Scientist: The target is ribosome-binding factor A from Gemmatimonadota: MRRATRGPSRRPEQVAETIRQIVADALLRDDVRDPRVASGVTVTAVHVSGDLSHARVLVSIPGDDEQRERTIEGLGSAASFLRSRAAKVLTTRIVPMLHFERDTSPERAARIDELLSQIREETQD

The starting design is a 93-residue minibinder: QDYYDFRRKKLLRELKRIERQLMDILKKRDGSSKSFMKIVTEFMRRMAKVYARSEEEDEDEDGFEFFEEVDKILDQFLKDLEDYLKKRRKRKQ

Predicted complex (target, then binder):
């Protein structure tokens, strides 16, 4: 039988980078045509599970919270289209299901910084 | 280019910034607030557990569990800081 080393890649990082490029390109070219998806959406991270069955796709979304929620819903509806594109490029036997989430880490980091600065000021000698 | 490494580095940079700010606050306190120290101690304890688990060779933990746990710890830390400051403002009124 064929050696296991000639089968599909099992490295989640390589799969994540492929998914990132496919999703980023589709967003850049306006290939995701769901009207709920805001313009200016960017992919900030992709994390693929070790068994390659799931991918978290973190996105930065302009606008207010309502636009952000609608964009996540629209991306969710486009997930099977984007997964189908990934399947054409990936050589793995398993193609991850795509799960879209908003990347909130910049807002959280800024808020923590602000609160710690307030605490620092309140503890002056 | 290692995408997981880039994302992990970005998160570690955020954590180091928090640690530096906490150290600055703690240097200037001559009578540490017990409630603030409890928040800091719990944050550090939970982060230490996450670092200990991340030293295992299981790549699945590096993908979902590491980032998800750190997010939970940071979200709780933020909530604790907000509650702490809210209580202090009420007592000063």
């Amino acid at each position: 039988m064929r050696r296991a080393t000639r089968g599909p890649s099992r490295r989640p990082e390589q799969v994540a980078e492929t998914i990132r490029q496919i999703v980023a390109d589709a967003l850049l070219r306006d290939d995701v045509r769901d009207p709920r998806v805001a313009s200016g959406v960017t992919v900030t991270a992709v994390h693929v599970s070790g068994d390659l069955s799931h991918a978290r796709v973190l996105v930065s979304i302009p606008g207010d919270d309502e636009q952000r929620e609608r964009t996540i819903e629209g991306l969710g509806s486009a997930a099977s289209f984007l997964r189908s594109r990934a399947a054409k490029v990936l050589t793995t036997r398993i193609v991850p299901m795509l799960h879209f989430e908003r990347d909130t880490s910049p807002e959280r980091a800024a808020r923590i910084d602000e609160l710690l600065s307030q605490i620092r000021e309140e503890t002056q000698d | 280019q290692d995408y997981y490494d880039f994302r992990r580095k970005k998160l570690l940079r955020e954590l180091k910034r928090i640690e530096r700010q906490l150290m600055d606050i703690l240097k200037k306190r001559d009578g540490s607030s017990k409630s603030f120290m409890k928040i800091v101690t719990e944050f550090m304890r939970r982060m230490a557990k996450v670092y200990a688990r991340s030293e295992e060779e299981d790549e699945d933990e590096d993908g979902f569990e590491f980032f998800e746990e750190v997010d939970k710890i940071l979200d709780q830390f933020l909530k604790d800081l907000e509650d702490y400051l809210k209580k202090r403002r009420k007592r000063k009124q």

Where do they meet?

Colleague: The binder's three helices gather around a target helix, where hydrophobic Ile112, Leu115, Leu116 and Ile119 lie among Arg108, Arg111 and Arg120. The binder also reaches a target strand around His47 and the helix bearing Pro12 and Glu13. All structures and binding effects here are computed, so they are plausible estimates rather than measurements.

Scientist: What does Tyr3→Arg do in the binder's opening loop?

Colleague: The modelled interface improves, and this mutant becomes the baseline. Tyrosine lies against target Arg20 and hydrogen-bonds to the Val46 backbone, whereas arginine only grazes target Glu17. The benefit may be indirect: binder Asp62 now meets target Pro12 and Glu13 and hydrogen-bonds to the Val48 backbone.

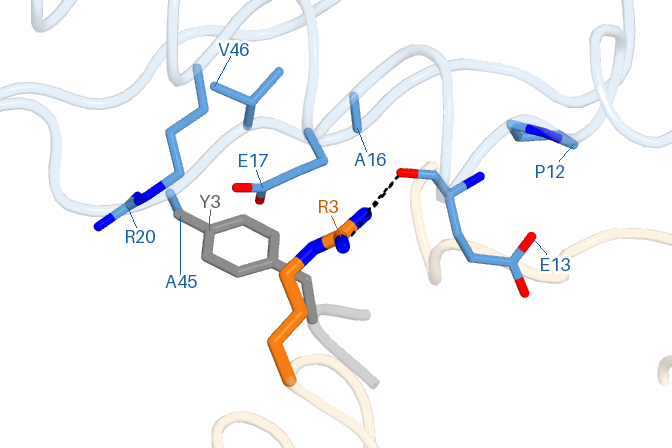
Tyr3→Arg near target Glu17, Arg20 and Val46, with the old side chain gray, the new one orange and target residues blue. The close-ups each come from a single predicted structure, whose polar contacts are dashed; the text follows the consensus of the predictions, so the two can differ.

Scientist: What about Asp2→Ser/Arg7→Met?

Colleague: Predicted binding is weaker. Serine turns a like-charge encounter with target Glu13 into a hydrogen bond, but methionine, in the first helix, loses arginine's hydrogen bond to target His47 and most of its packing there and on Ala45. Binder Asp62's new contacts also disappear.

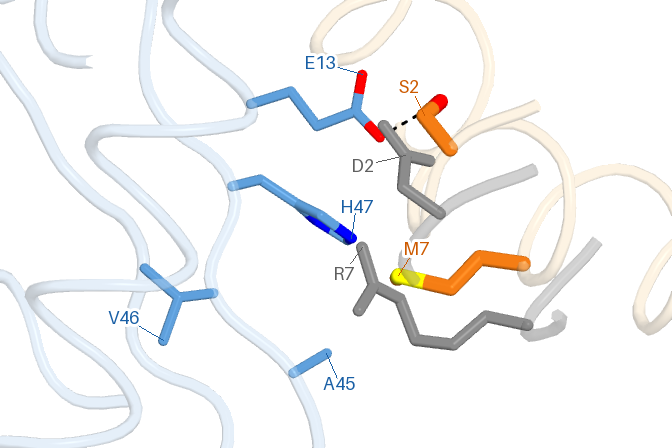
Asp2→Ser/Arg7→Met with target Glu13, Ala45 and His47.

Scientist: How does Phe36→Asn/Leu81→Tyr/Arg88→Lys fare?

Colleague: It underperforms badly in silico, with no reliable placement on the target. In the baseline, Phe36 and Leu81 cover target Leu115, Leu116 and Ile119, while Arg88 pairs with target Glu122. Added polarity probably suits that hydrophobic patch poorly, though the replacements cannot be judged separately.

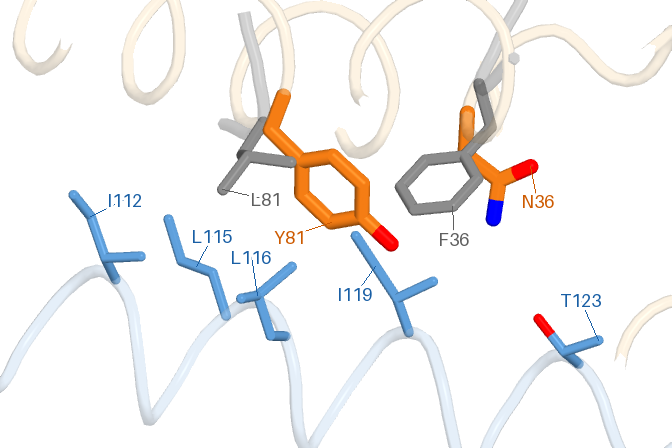
Phe36→Asn/Leu81→Tyr laid onto the baseline pose, beside target Leu115, Leu116 and Ile119.

Scientist: And Asp71→Asn, in the third helix?

Colleague: It is predicted to diminish binding sharply. Aspartate forms salt bridges with target Arg56 and Arg108, while asparagine offers only hydrogen bonding to Arg108. Binder Arg7 and Asp62 lose packing too. Since aspartate and asparagine are similar in size, the negative charge seems to be what matters.

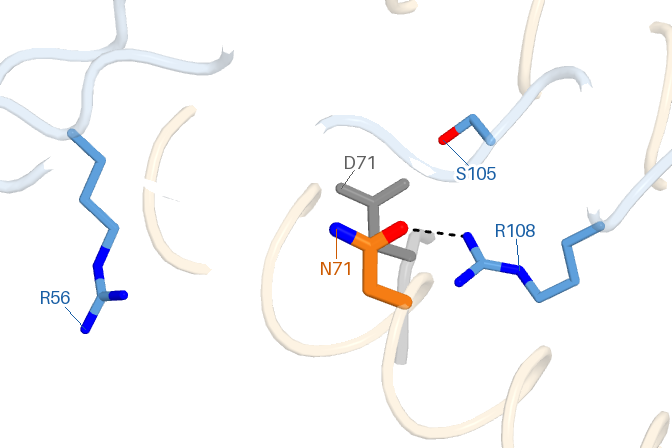
Asp71→Asn with target Arg56 and Arg108.

Scientist: What happens with Phe64→Arg/Glu82→Lys in that helix?

Colleague: Predicted binding is far weaker, and the binder finds no dependable position. Phe64 normally rests on target His47, Val48, Ser49, His54 and Arg56, and Glu82 pairs with target Arg111. Both replacements would bring positive charge toward an arginine, so repulsion is plausible.

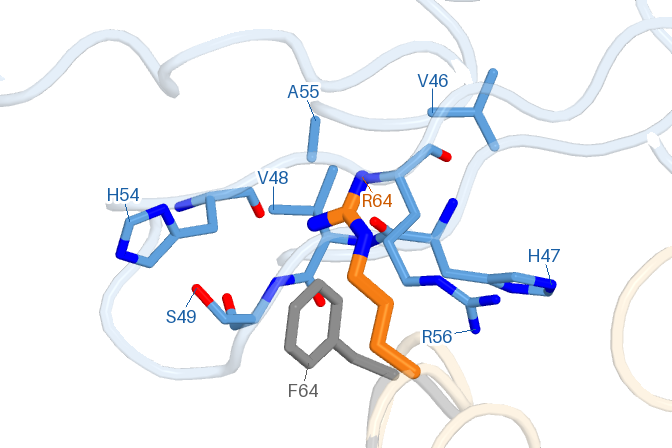
Phe64→Arg laid onto the baseline pose, near target His47, His54 and Arg56.

Scientist: And Phe64→Val alone?

Colleague: The modelled interface deteriorates. Valine still touches target His47, Val48 and Ser49 but falls short of His54 and Arg56, and binder Asp62 loses contacts. Hydrophobicity alone appears insufficient without the ring's reach.

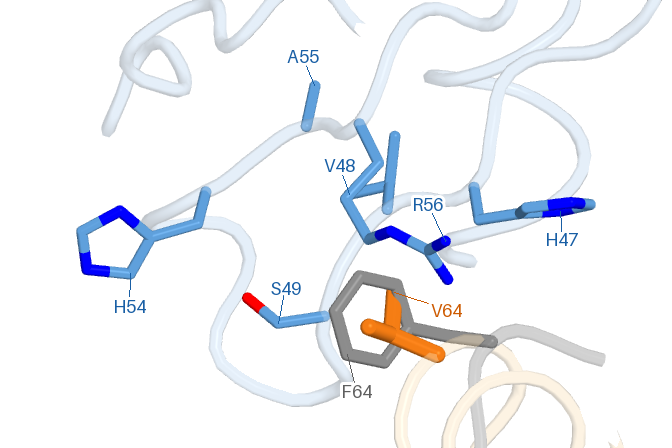
Phe64→Val with target His47, Ser49, His54 and Arg56.

Scientist: What comes of Ile25→Phe/Arg29→Lys/Arg88→Pro?

Colleague: This combination is predicted to be very harmful. Phenylalanine keeps isoleucine's partners, target Leu116, Ile119 and Arg120, but lysine lets go of target Thr123 and proline loses the salt bridge to target Glu122. The binder shifts, and its Asp62 loses contacts. Proline, lacking a backbone amide hydrogen, may also disturb the third helix.

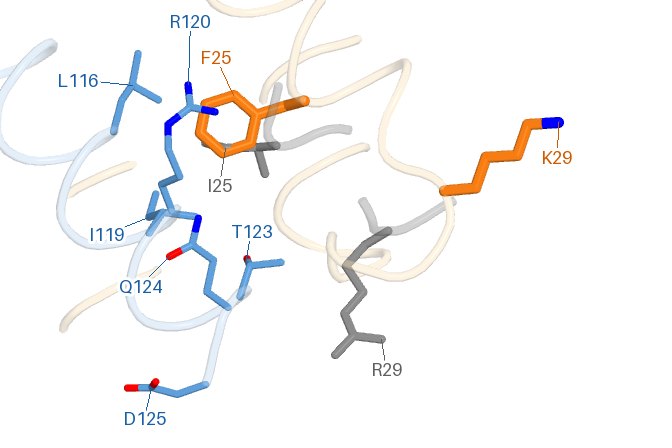
Ile25→Phe/Arg29→Lys with target Leu116, Ile119, Arg120 and Thr123.

Scientist: How about Asp75→Tyr, in the third helix?

Colleague: That mutant underperforms in silico. Tyrosine lies against target Arg108 and hydrogen-bonds to Thr104, but aspartate's salt bridge to Arg108 is gone, as is binder Arg7's hydrogen bond to target His47. Binder Glu14 now pairs with Arg108, apparently without making up the loss.

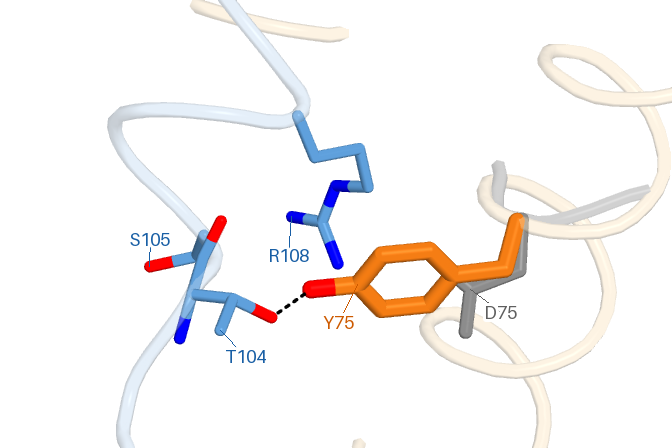
Asp75→Tyr with target Thr104 and Arg108.

Scientist: What if Arg7→Met/Asp71→Asn come together?

Colleague: They are predicted to diminish binding. Methionine retains target Ala45 but loses His47, while asparagine hydrogen-bonds to target Arg108 without forming salt bridges. Binder Asp62 again loses contacts. The setback is smaller than with Asp71→Asn alone, which the contacts do not explain.

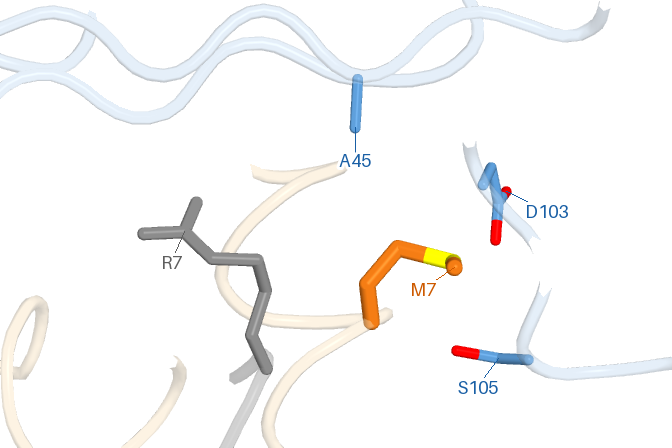
Arg7→Met near target Ala45, Asp103 and Ser105, with the old binder laid onto the new pose.

Scientist: What does Val40→Ile/Phe67→His do?

Colleague: Predicted binding is stronger, and both replacements join the baseline. Position 40, in the second helix, has no stable target contact before or after. Histidine, in the third, sits against target His47 as phenylalanine does. Meanwhile binder Arg7 leaves His47 for target Leu58 and a salt bridge with Asp103, despite nearing Arg108. That rearrangement may help, but neither replacement can be credited alone.

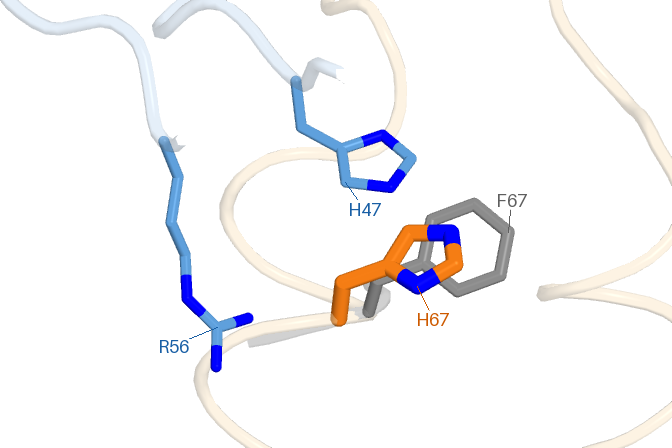
Phe67→His with target His47 and Arg56.

Scientist: And Asp24→Gln/Arg29→Met/Arg88→Ile?

Colleague: This mutant outperforms the baseline in silico and takes its place. Glutamine exchanges a salt bridge with target Arg120 for a hydrogen bond. Methionine, in a loop, settles against target Thr123, which arginine only brushes. Isoleucine keeps the packing on target Glu122, while binder Lys92 takes over the salt bridge and hydrogen-bonds to its backbone. Together these may secure the end of the target helix, although binder Ile25 and Leu85 lose some packing.

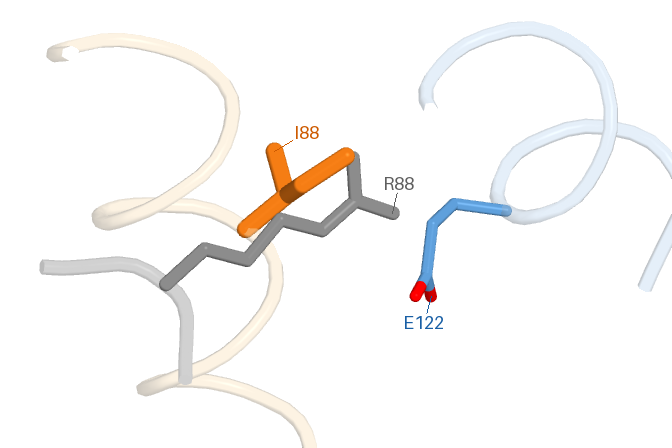
Arg88→Ile with target Glu122.

Scientist: What about Gln21→Val/Leu22→Tyr, in the first helix?

Colleague: The modelled interface deteriorates greatly. Valine preserves glutamine's contact with target Leu116, while tyrosine loses leucine's faint touch there. Farther away, binder Arg7 leaves target Leu58. The modest local changes do not explain so large a drop; perhaps tyrosine crowds the binder's own helices.

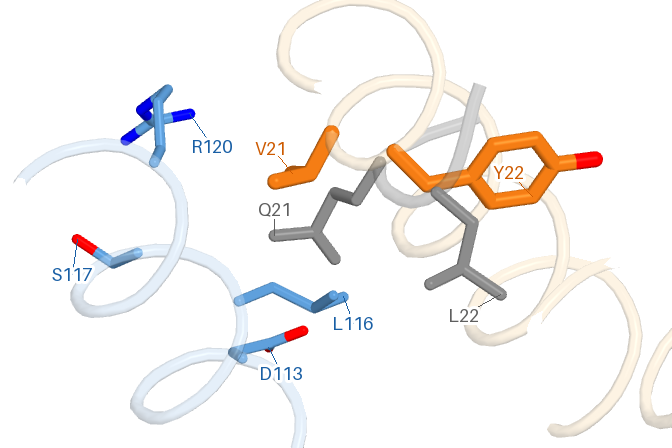
Gln21→Val/Leu22→Tyr with target Asp113, Leu116 and Arg120.

Scientist: How does Glu59→Gln/Phe77→Leu/Ile88→Pro compare?

Colleague: Predicted binding is much weaker. Loop position 59 only skims the target either way, and leucine keeps phenylalanine's partner, target Ile112. Proline loses target Glu122, the binder moves, and its Arg7 parts from target Leu58 and Asp103. Proline is again a suspect, though again not isolated.

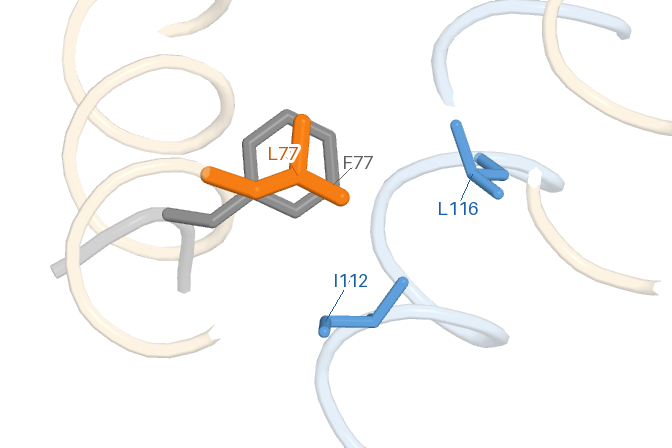
Phe77→Leu with target Ile112 and Leu116.

Scientist: And the loop replacement Glu61→Gln?

Colleague: It is predicted to be strongly harmful. Glutamate forms a salt bridge with target Arg11, despite lying near Glu13, whereas glutamine rests against target Gly50. Binder Asp62's packing and His67's hydrogen bond to target His47 also vanish. The charge may hold this loop in position for its neighbours.

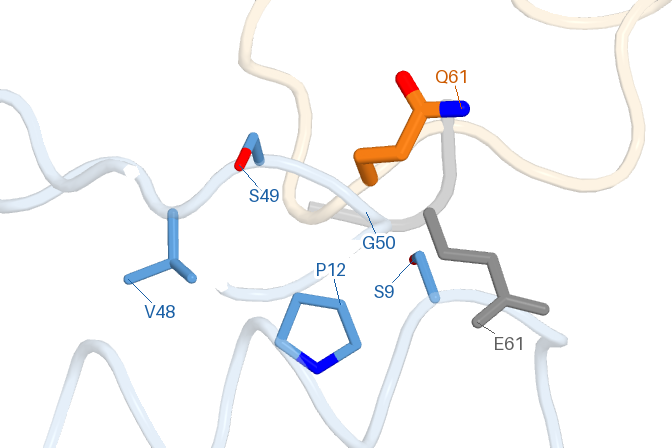
Glu61→Gln near target Pro12, Ser49 and Gly50, with the old binder laid onto the new pose.

Scientist: What is the effect of Tyr4→Leu/Leu11→Ala/Leu81→Phe?

Colleague: The mutant underperforms markedly in silico. Position 4 trades a glancing contact with target Glu17 for packing on Glu13, and alanine loses light contacts with target Ser105 and Arg108. Phenylalanine retains target Leu115 and Ile119 but misses Leu116. Binder Arg7 also loses its salt bridge to target Asp103, so several causes are possible.

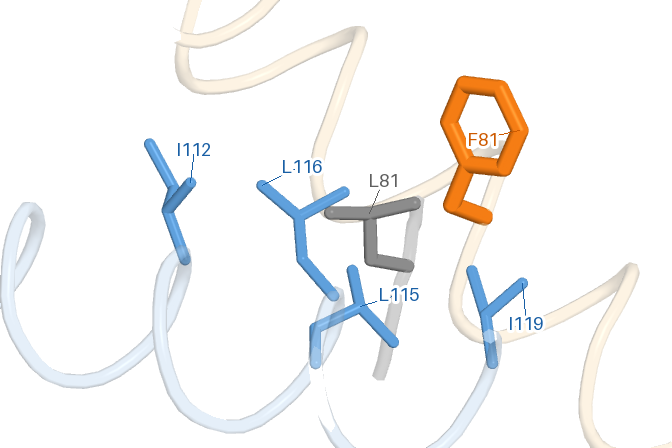
Leu81→Phe with target Leu115, Leu116 and Ile119.

Scientist: And Tyr4→Val/Arg7→Met/Tyr84→Leu?

Colleague: Together they are predicted to diminish binding severely. Valine reaches target Glu13, but methionine keeps none of arginine's contacts with target Ala45, Leu58 and Asp103. Leucine scarcely reaches target Ile119, which Tyr84 covers. The binder shifts, possibly because both ends of the interface loosen.

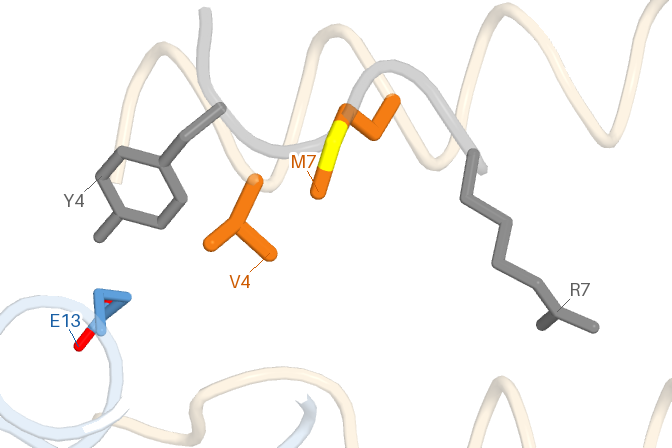
Tyr4→Val/Arg7→Met with target Glu13, the old binder laid onto the new pose.

Scientist: What about Tyr4→Arg/Tyr84→Trp?

Colleague: Here the modelled interface deteriorates steeply. Arginine gains a salt bridge to target Glu13 and tryptophan maintains contact with target Ile119, so the direct contacts do not account for it. The cost may arise nearby, where binder Arg3 approaches the like-charged target Arg20 and binder Arg7 leaves target Leu58.

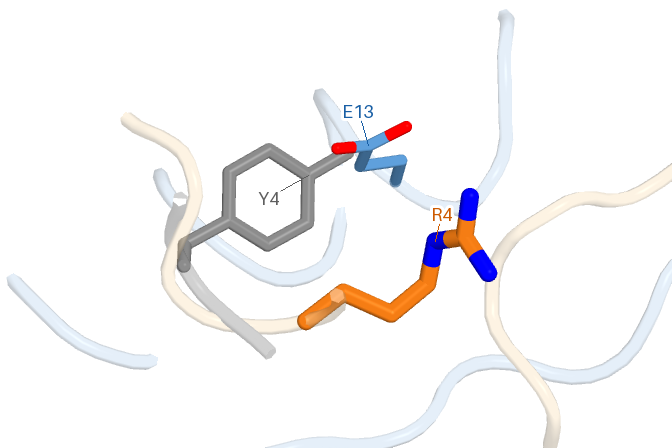
Tyr4→Arg with target Glu13, the old binder laid onto the new pose.

Scientist: Which design comes out best overall?

Colleague: The one carrying Tyr3→Arg/Asp24→Gln/Arg29→Met/Val40→Ile/Phe67→His/Arg88→Ile. It far outperforms the starting design in silico, and its interface is predicted with confidence. Its sequence is: QDRYDFRRKKLLRELKRIERQLMQILKKMDGSSKSFMKIITEFMRRMAKVYARSEEEDEDEDGFEFHEEVDKILDQFLKDLEDYLKKIRKRKQ

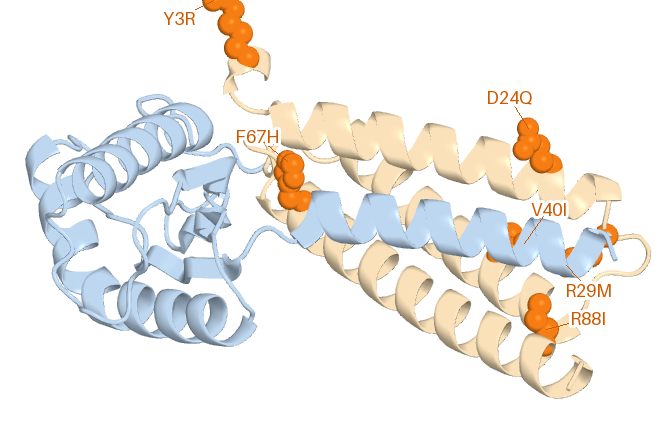
The final complex, with the target pale blue, the binder pale orange and side chains that differ from the start as orange spheres.

Scientist: So what does this target want from a binder?

Colleague: The predictions favor acidic side chains facing its arginines: binder Glu61 at target Arg11, Asp71 at target Arg56 and Arg108, and Asp75 at target Arg108. They also prefer a broad ring, binder Phe64, across the target strands. Single replacements support each of these.

Along the target helix from Ile112 to Ile119, the favored design keeps a hydrophobic face of binder Ile18, Ile25, Phe36, Phe77, Leu78, Leu81, Tyr84 and Leu85. It also places binder Arg7 at target Asp103, His67 at target His47, Met29 at target Thr123, and Ile88 and Lys92 at target Glu122, though this evidence comes from contacts and combined replacements. At binder position 3, arginine is preferred to tyrosine, perhaps because it lets binder Asp62 reach the target backbone.

The predictions argue against removing the charge at binder positions 61, 71 or 75, or shrinking Phe64 to valine. More tentatively, they disfavor polar groups in the hydrophobic face, methionine at position 7 and proline at position 88. A new salt bridge or hydrogen bond needs weighing against whatever the rest of the modelled interface gives up.